# Mutating a minibinder against 3-oxoacyl-[acyl-carrier protein] reductase

The target is an alphaproteobacterial 3-oxoacyl-[acyl-carrier protein] reductase, an enzyme of fatty acid synthesis.

Target sequence: MTRNVIITGGGAGIGRATALAFAAQGDHVIIAERDATAGESVAKEIKASGGSAAAIRVDVTIPADLDRLAETAGRADVLVNNAGIFGIKPFFDIVADDFRRTYEVNVVSVFELTRRLAPQMPEGAAIVNISSRSIQGAMNYAHYIASKSAIVGLTRAMALELADRRIRVNAVSPGAIKTEMLASRPDTDFAGMLKHQPLGRLGEPEDIAASIVFLASPGASFITGQLLAVDGGRSLGGPYGF

The binder is a 76-residue miniprotein with three helices.

Starting sequence: DDDDDDDVRLSDEEMYQVMEMINDLLDDAEEARRRGDDGDVIDELERQLEALSEKYGRNEQLRRVFRVAKERLRRR

This is the structural model for those sequences.
């Protein structure tokens, strides 16, 4: 039986890599993406490779869009809540609306989509949320960190609330991901950055996607309510490190 | 496809990565001062921060962050 996999923010970055990874397993991937062009491009890429995909334009903060996504998806075997925003401000420049907007996109939308889809998710379905390594602490985006920290608590709550449906809920905490931007830097400048990476390299979007696919797989059938750091060990040495 | 050819536009993922680089430089400067390293190490870190600022400082959100980061790196 082909699984239906819903990915928010599936048009770029980790979301795109995740869509490709699920499609490569033979899943039908529904790409929910605010940027319609980016979403359609990924769906076309999957179809051109012989996979199965559809793209739906969705702003996760708009209830009608979430209703339409749930109606279109039907049976949902996997939900990847990847849509989010990242904003930066020096600490004393942050205003309350920065927190509210970030929380709406990164946290409330996750809850709102999940509660719509959970009734349509069969026994053995999986939800994967995206947190961030930055919940260990960083400067200049306290409002983002707060929202991604909230995802950890929400993941635990959803895991307990949805356990009677046999739906598992976990989160990944991505580290620094190599981008096209970094590929344009001289190699000697890279050396300073890489000294902070225990594995000697930055992550690729595919590294995160592989962990998401694993958490959504039967191999993870006894894993729920958990935060999996996928950061090459960069977060070790924080408050809860070795 | 060409969104990253404009110095003022970065995806959220790219923005996050630039912030990781900035914070790494600031952490390195703080560690160097704790070790009592001489000003040559701090000067090199300042050059690296300036290079990032030249490349990415036209981004509206990052402009303010770079200004604060440069001030923080230079202050004791």
């Amino acid at each position: 039986m082909t699984r239906n996999v819903i990915i928010t923010g599936g048009g770029a970055g980790i979301g795109r890599a995740t869509a490709l990874a699920f499609a490569a397993q033979g899943d039908h991937v529904i790409i929910a993406e605010r940027d319609a062009t980016a979403g359609e491009s990924v769906a076309k890429e999957i179809k051109a490779s012989g996979g199965s995909a559809a793209a739906i334009r969705v702003d996760v903060t708009i209830p009608a869009d979430l209703d339409r996504l749930a109606e279109t998806a039907g049976r949902a075997d996997v939900l990847v809540n990847n849509a989010g925003i990242f904003g930066i401000k020096p600490f004393f420049d942050i205003v309350a609306d920065d927190f509210r907007r970030t929380y709406e996109v990164n946290v409330v939308s996750v809850f709102e989509l999940t509660r719509r889809l959970a009734p349509q998710m069969p026994e053995g379905a999986a939800i994967v949320n995206i947190s961030s390594r930055s919940i260990q602490g960083a400067m200049n985006y306290a409002h983002y960190i707060a929202s991604k920290s909230a995802i950890v608590g929400l993941t635990r709550a959803m895991a307990l609330e949805l356990a009677d449906r046999r739906i598992r809920v976990n989160a990944v905490s991505p580290g620094a991901i190599k981008t096209e931007m970094l590929a344009s830097r001289p190699d000697t400048d890279f050396a300073g950055m890489l000294k902070h990476q225990p594995l000697g390299r930055l992550g690729e979007p595919e590294d995160i996607a592989a962990s998401i696919v694993f958490l959504a797989s039967p191999g993870a059938s006894f894993i729920t309510g958990q935060l999996l750091a996928v950061d090459g060990g960069r977060s070790l040495g924080g408050p809860y490190g070795f | 496809d060409d969104d990253d050819d404009d110095d003022v536009r970065l995806s959220d993922e790219e923005m996050y990565q630039v912030m990781e680089m900035i914070n790494d430089l600031l952490d390195d400067a703080e560690e160097a001062r704790r070790r009592g390293d001489d000003g040559d190490v701090i000067d090199e870190l300042e050059r690296q921060l300036e290079a990032l600022s030249e490349k990415y400082g036209r981004n509206e959100q990052l402009r303010r962050v770079f200004r604060v980061a440069k001030e923080r790196l230079r202050r004791r």

The site combines hydrophobic loop residues, including the target's Phe86, Ile88, Pro90 and Met139, with helical residues such as Arg133, Met181 and Leu182. Binder helices 1 and 3 supply most of the starting contacts. All structures and outcomes here come from computational prediction, and none is measured in an assay.

Each round mutates the incumbent, the best design so far. Mutations are always in the binder, and residues numbered above 76 always belong to the target.

## Round 1: Asp4Glu/Asp12Glu/Arg72Tyr

Binder Asp4 has no stable contact. Asp12 lies against target Ile85 and Phe86 and hydrogen-bonds to the Phe86 backbone, while Arg72 rests on Met139.

Predicted binding is reduced. Glu12 and Tyr72 keep the old contacts, and Glu4 makes none. Binder Met19 loses touch with target Asn140, but this does little to explain the decline.

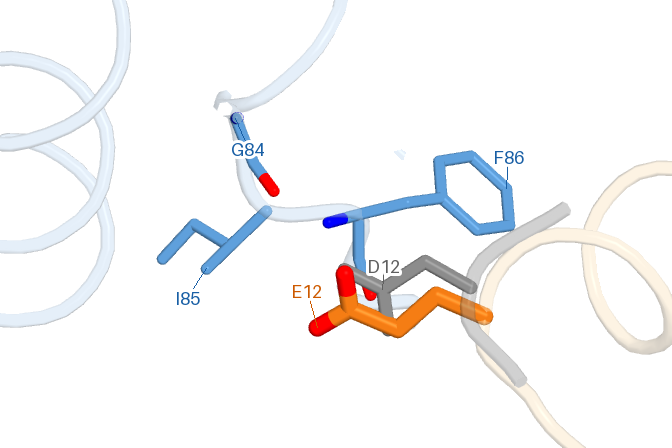
Asp12Glu beside target Gly84, Ile85 and Phe86, with the old side chain gray, the new one orange and the target's residues blue. Here and below, any dashes link polar atoms that lie close in one sampled model; the text goes by what most predictions agree on, which may be fewer bonds.

## Round 2: Leu10Asn/Glu13Lys/Tyr56Phe

Binder Leu10 and Tyr56 both pack against target Met181, and Glu13 touches the target's Gly13.

The variant ranks lower, and its position on the target is uncertain. Making a hydrophobic contact polar, reversing a charge or removing a hydroxyl could each be responsible.

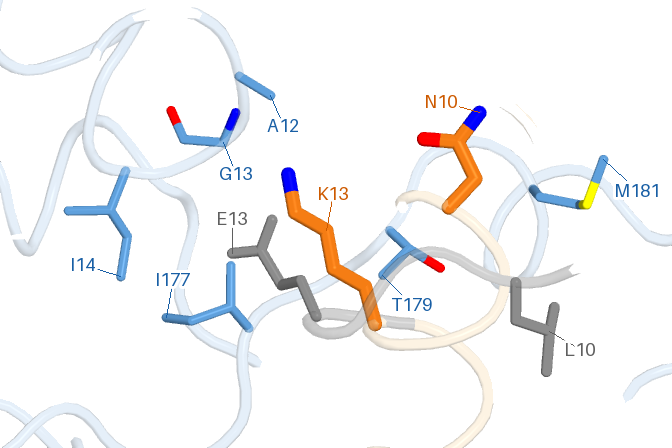
Glu13Lys and Leu10Asn with target Gly13, Ile14, Thr179 and Met181.

## Round 3: Asp4Arg

Asp4 sits in the binder's acidic N-terminal tail, with no lasting hold on the target.

Predicted binding is unchanged, and the incumbent stays. Arg4 also finds no partner, which probably explains why the charge reversal matters so little. Elsewhere, binder Leu52 picks up target Asp189.

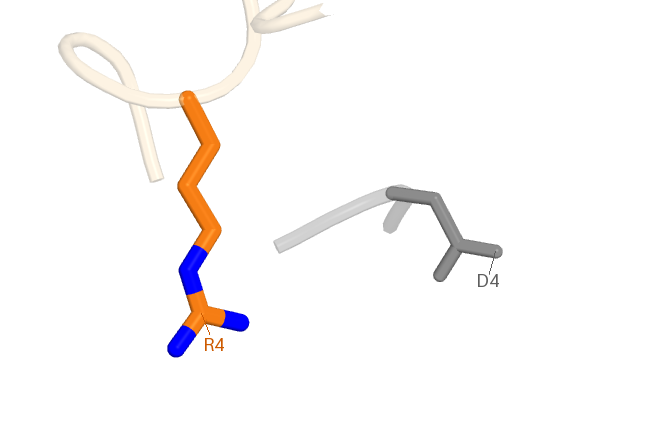
Asp4Arg, with the old binder laid onto the new pose and no target residue close enough to draw.

## Round 4: Asp12Gln/Tyr16Arg/Leu62Glu

Binder Tyr16, in helix 1, nestles among target Phe86, Ser134, Tyr141 and Tyr144 and hydrogen-bonds to Ser132. Asp12 holds the Phe86 backbone, and Leu62 leans on Ile88.

The variant ranks about level with the incumbent and does not replace it. Gln12 and Glu62 preserve their contacts, but Arg16 retains only Phe86, and binder Gln61 lets go of Ile88. New polar links may compensate: binder Asn23 to target Tyr141, the Asp24 backbone to His196, and Asp27 to Arg234.

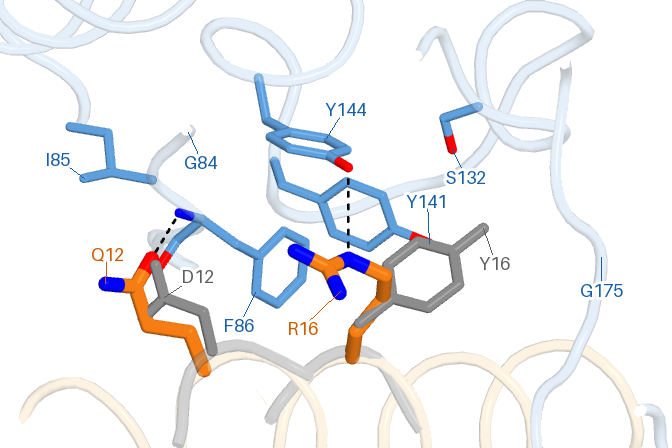
Tyr16Arg and Asp12Gln with target Ile85, Phe86, Ser132, Tyr141 and Tyr144.

## Round 5: Tyr16Gly/Asp24Asn/Asp28Tyr

Binder Tyr16 occupies its aromatic pocket. Asp24 and Asp28 form salt bridges with target Arg234 and Lys195, respectively, and both contact His196.

Predicted binding is sharply reduced, and no reliable pose emerges. Removing the ring along with both negative charges plausibly weakens separate parts of helix 1's interface, though the blame cannot be divided.

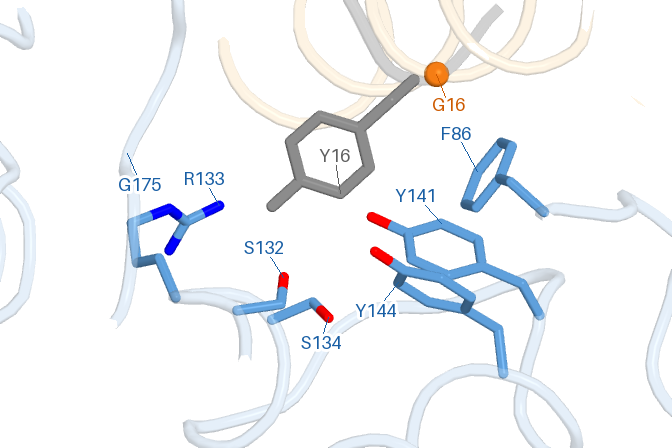
Tyr16Gly with target Phe86, Ser132, Ser134, Tyr141 and Tyr144.

## Round 6: Asp12Trp/Glu14Leu/Arg64Leu

Binder Asp12 hydrogen-bonds to the target's Phe86 backbone, and Glu14 lies on Thr179 and Met181. Arg64 covers Pro90 and pairs with Asp93.

The modelled interface deteriorates. Trp12 spreads over Gly84, Ile85 and Phe86 without the hydrogen bond. Leu14 trades Thr179 for Leu182, and Leu64 keeps Pro90 but cannot form the salt bridge. The added hydrophobic surface apparently fails to repay the lost polar interactions.

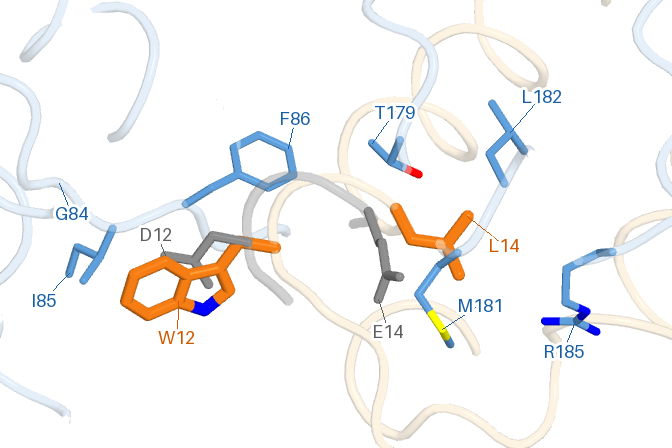
Asp12Trp and Glu14Leu with target Gly84, Ile85, Phe86, Thr179, Met181 and Leu182.

## Round 7: Lys55Gln/Val65Lys/Val68Ile

Binder Lys55 grazes target Arg185. In helix 3, Val65 sits against Ile88, Pro90 and Asn140, and Val68 against Pro90.

This combination ranks lower. Gln55 gains a hydrogen bond to Arg185, but Lys65 only brushes Asn140 and Ile68 has no consistent partner. Helix 1 contacts also rearrange, breaking the salt bridge from binder Asp28 to target Lys195. A charge on the hydrophobic Ile88 and Pro90 patch is a plausible cause.

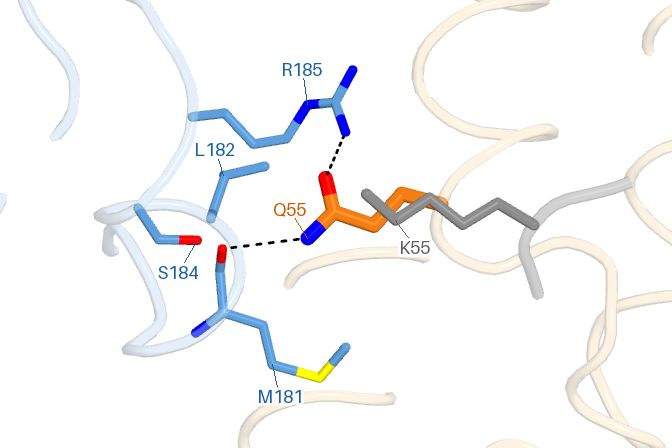
Lys55Gln with target Met181, Leu182, Ser184 and Arg185.

## Round 8: Met15Leu/Asp28Asn/Gln61Met

Binder Met15 packs against target Phe86 and Ile88. Asp28 engages Lys195 and His196, and Gln61 hydrogen-bonds to the Ile88 backbone.

Predicted binding is reduced, with no dependable placement of the binder. Asn cannot make a salt bridge and Met lacks Gln's amide, so lost polar pairing may contribute, as may the branched shape of Leu15.

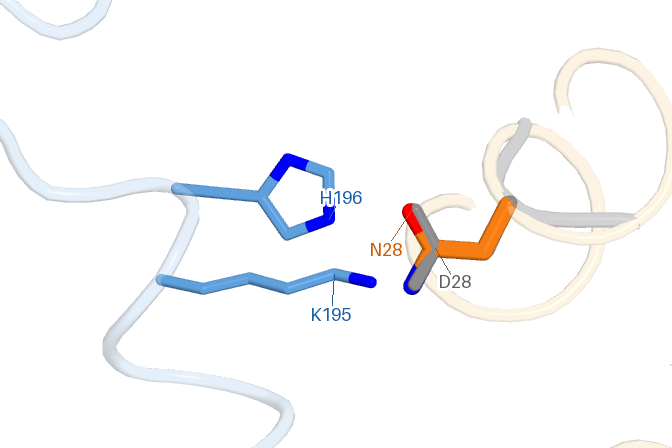
Asp28Asn with target Lys195 and His196, the variant laid onto the earlier design's pose.

## Round 9: Val68Ile

Binder Val68, which touches target Pro90, now changes alone.

The ranking scarcely moves, and the incumbent stays. Ile68 keeps the Pro90 contact, as suits a similar branched side chain. The decline in round 7 therefore probably involves its companion mutations.

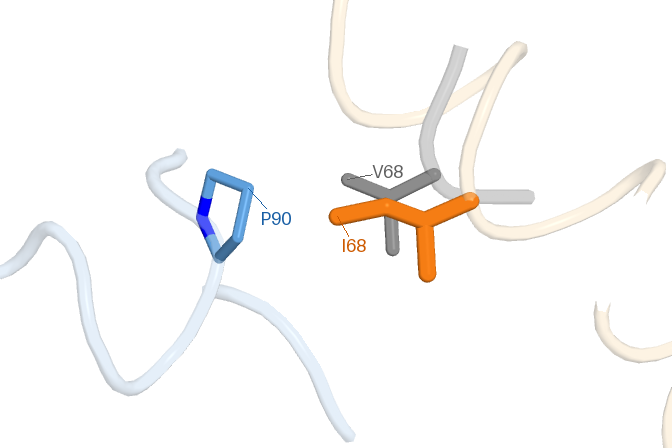
Val68Ile beside target Pro90.

## Round 10: Val18His/Glu20Arg/Val65Pro

Binder Val18 has no regular target partner. Glu20 forms a salt bridge with target Arg133, and Val65 contacts Ile88, Pro90 and Asn140.

The variant ranks far lower, and its pose is unresolved. Arg20 would bring a positive charge toward Arg133, and Pro65 could distort helix 3, but neither effect is isolated.

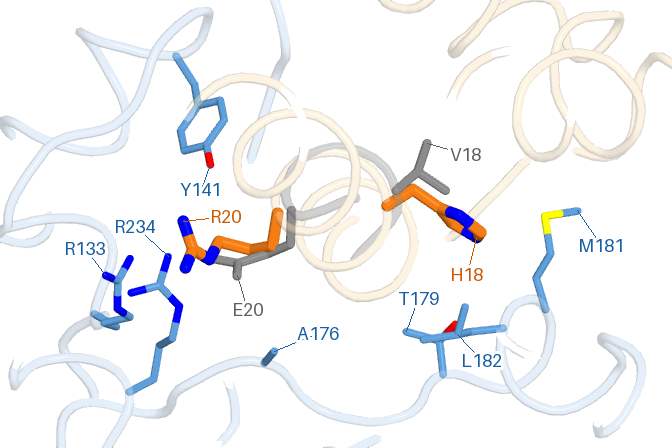
Glu20Arg and Val18His with target Arg133, Tyr141, Met181 and Leu182.

## Round 11: Met19Gly

Binder Met19 projects from helix 1 onto target Phe86, Ile88, Asn140 and Tyr141.

Predicted binding is greatly improved, and this variant becomes the incumbent. Gly19 only skims Ile88 and Tyr141, but its neighbors gain: binder Glu20 hydrogen-bonds to Tyr141, and Asn23 packs against Ala138 and Met139. Methionine's bulk probably holds the helix away from this loop. Glycine usually destabilizes helices, yet here a closer fit appears to outweigh that cost.

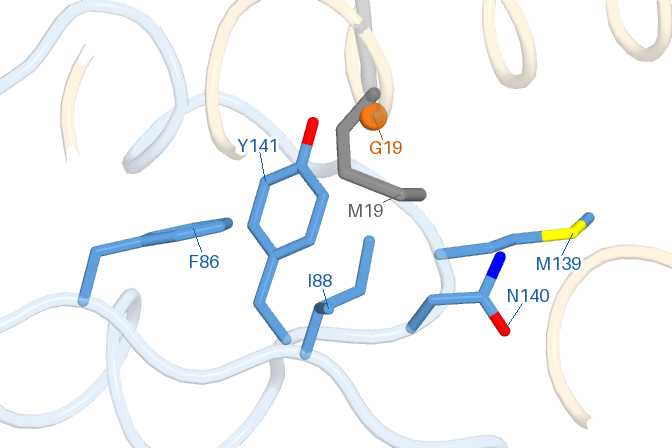
Met19Gly with target Phe86, Ile88, Met139, Asn140 and Tyr141.

## Round 12: Leu10Ala/Glu20Phe/Glu30Arg

In the Gly19 incumbent, binder Leu10 lightly touches target Met181, Glu20 bonds to Arg133 and Tyr141, and Glu30 has no settled contact.

The modelled interface deteriorates severely. Ala10 leaves the target, and Arg30 just reaches Met139. Phe20 packs against Arg133, Ser134 and Tyr141, with a backbone hydrogen bond to Tyr141, but the salt bridge is gone. Binder Tyr16 and Met21 also lose Ser134 and Leu182, respectively. Replacing a well-paired carboxylate with a ring is the likeliest cause, although it is not tested alone.

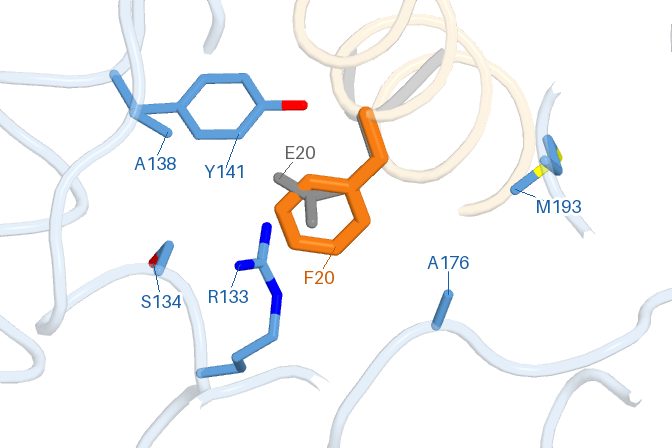
Glu20Phe with target Arg133, Ser134, Ala138 and Tyr141.

## Round 13: Val68Trp

Binder Val68 still contacts only target Pro90.

Predicted binding is essentially unchanged, so the incumbent stays. Trp68 extends from Pro90 to Met139 and Asn140 to no clear advantage. Since Ile is also neutral, this position probably lies at an accommodating edge of the interface.

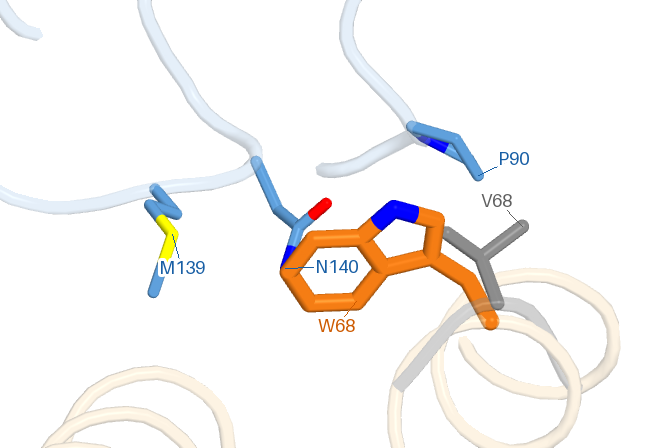
Val68Trp with target Pro90, Met139 and Asn140.

## Round 14: Val65Trp

In the incumbent, binder Val65 fits against target Ile88, Lys89, Pro90 and Asn140.

This variant ranks much lower. Trp65 keeps Ile88 and Asn140 and reaches Tyr141, but loses Lys89 and Pro90. The indole seems too large for the space that valine fills. The lower-ranked Lys65 and Pro65 variants are also consistent with a need for a compact, nonpolar residue that leaves the helix intact.

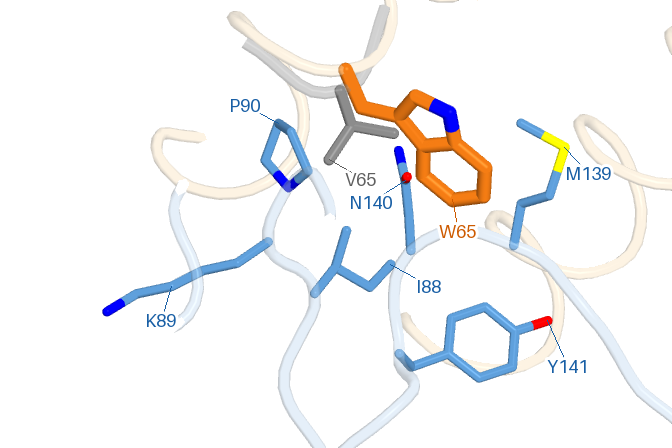
Val65Trp with target Ile88, Lys89, Pro90, Asn140 and Tyr141.

## Round 15: Tyr16Ile

Binder Tyr16 contacts target Phe86, Ser134, Tyr141 and Tyr144, and hydrogen-bonds to Ser132.

Predicted binding is reduced. Ile16 reaches only Phe86, and binder Glu20 loses its hydrogen bond to Tyr141. The ring and hydroxyl probably suit this pocket better than a short aliphatic group. Arg16 sheds the same pocket contacts in round 4 without a net penalty, but that variant has other mutations and gains polar links, including one to Tyr141.

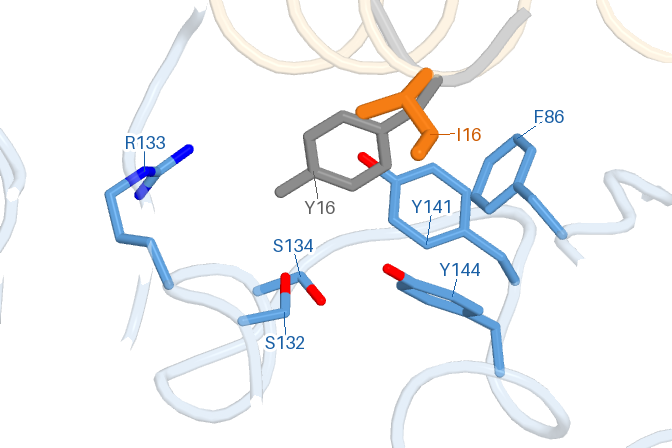
Tyr16Ile with target Phe86, Ser132, Ser134, Tyr141 and Tyr144.

## Round 16: Glu14Asp/Gln17Leu/Ala69Met

Binder Glu14 rests on target Thr179 and Met181, and Gln17 on Ala176, Ile177 and Leu182. Ala69 makes no persistent contact.

The modelled interface improves, and the variant takes over as incumbent. Asp14 hydrogen-bonds to Thr179 while keeping Met181. Leu17 settles among the nonpolar Ala176, Leu182, Met193 and Leu202, and Met69 reaches Met139 and Asn140. Farther along helix 1, binder Asp27 pairs with target Arg234, while Asp28 and Glu31 engage Tyr240. Each new side chain plausibly suits its surroundings, but the credit belongs to the combination.

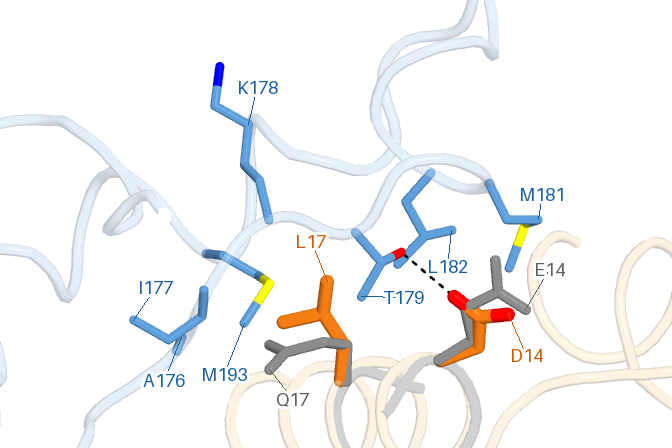
Gln17Leu and Glu14Asp with target Ala176, Thr179, Met181, Leu182 and Met193.

## The resulting design

The best design carries Glu14Asp/Gln17Leu/Met19Gly/Ala69Met. It ranks far above the start, and its interface is predicted with confidence.

Final sequence: DDDDDDDVRLSDEDMYLVGEMINDLLDDAEEARRRGDDGDVIDELERQLEALSEKYGRNEQLRRVFRVMKERLRRR

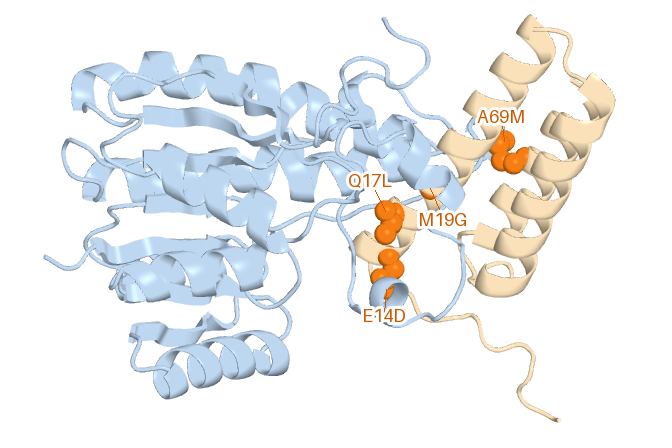
The whole final complex, with the target pale blue, the binder pale orange and the side chains that differ from the start as orange spheres.

## What the target wants from a binder

The predictions favor a helix 1 that fits closely against the target's loop from Ala138 to Tyr141. The clearest single changes support glycine over methionine at binder position 19, tyrosine over isoleucine at 16, and valine over tryptophan at 65, beside target Ile88 and Pro90.

Evidence from combined mutations is less direct. It favors hydrophobic Leu17 facing target Leu182 and Met193, Met69 facing Met139, and hydrogen-bonding side chains at binder positions 12 and 14. It also supports keeping the charge pairs from binder to target: Glu20 to Arg133, Asp24 to Arg234, Asp28 to Lys195, and Arg64 to Asp93.

Binder positions 4 and 68 tolerate the single substitutions tried, with no predicted gain. The modelled results argue against bulk at 19 or 65, proline within helix 3, and trading paired polar groups for extra hydrophobic surface.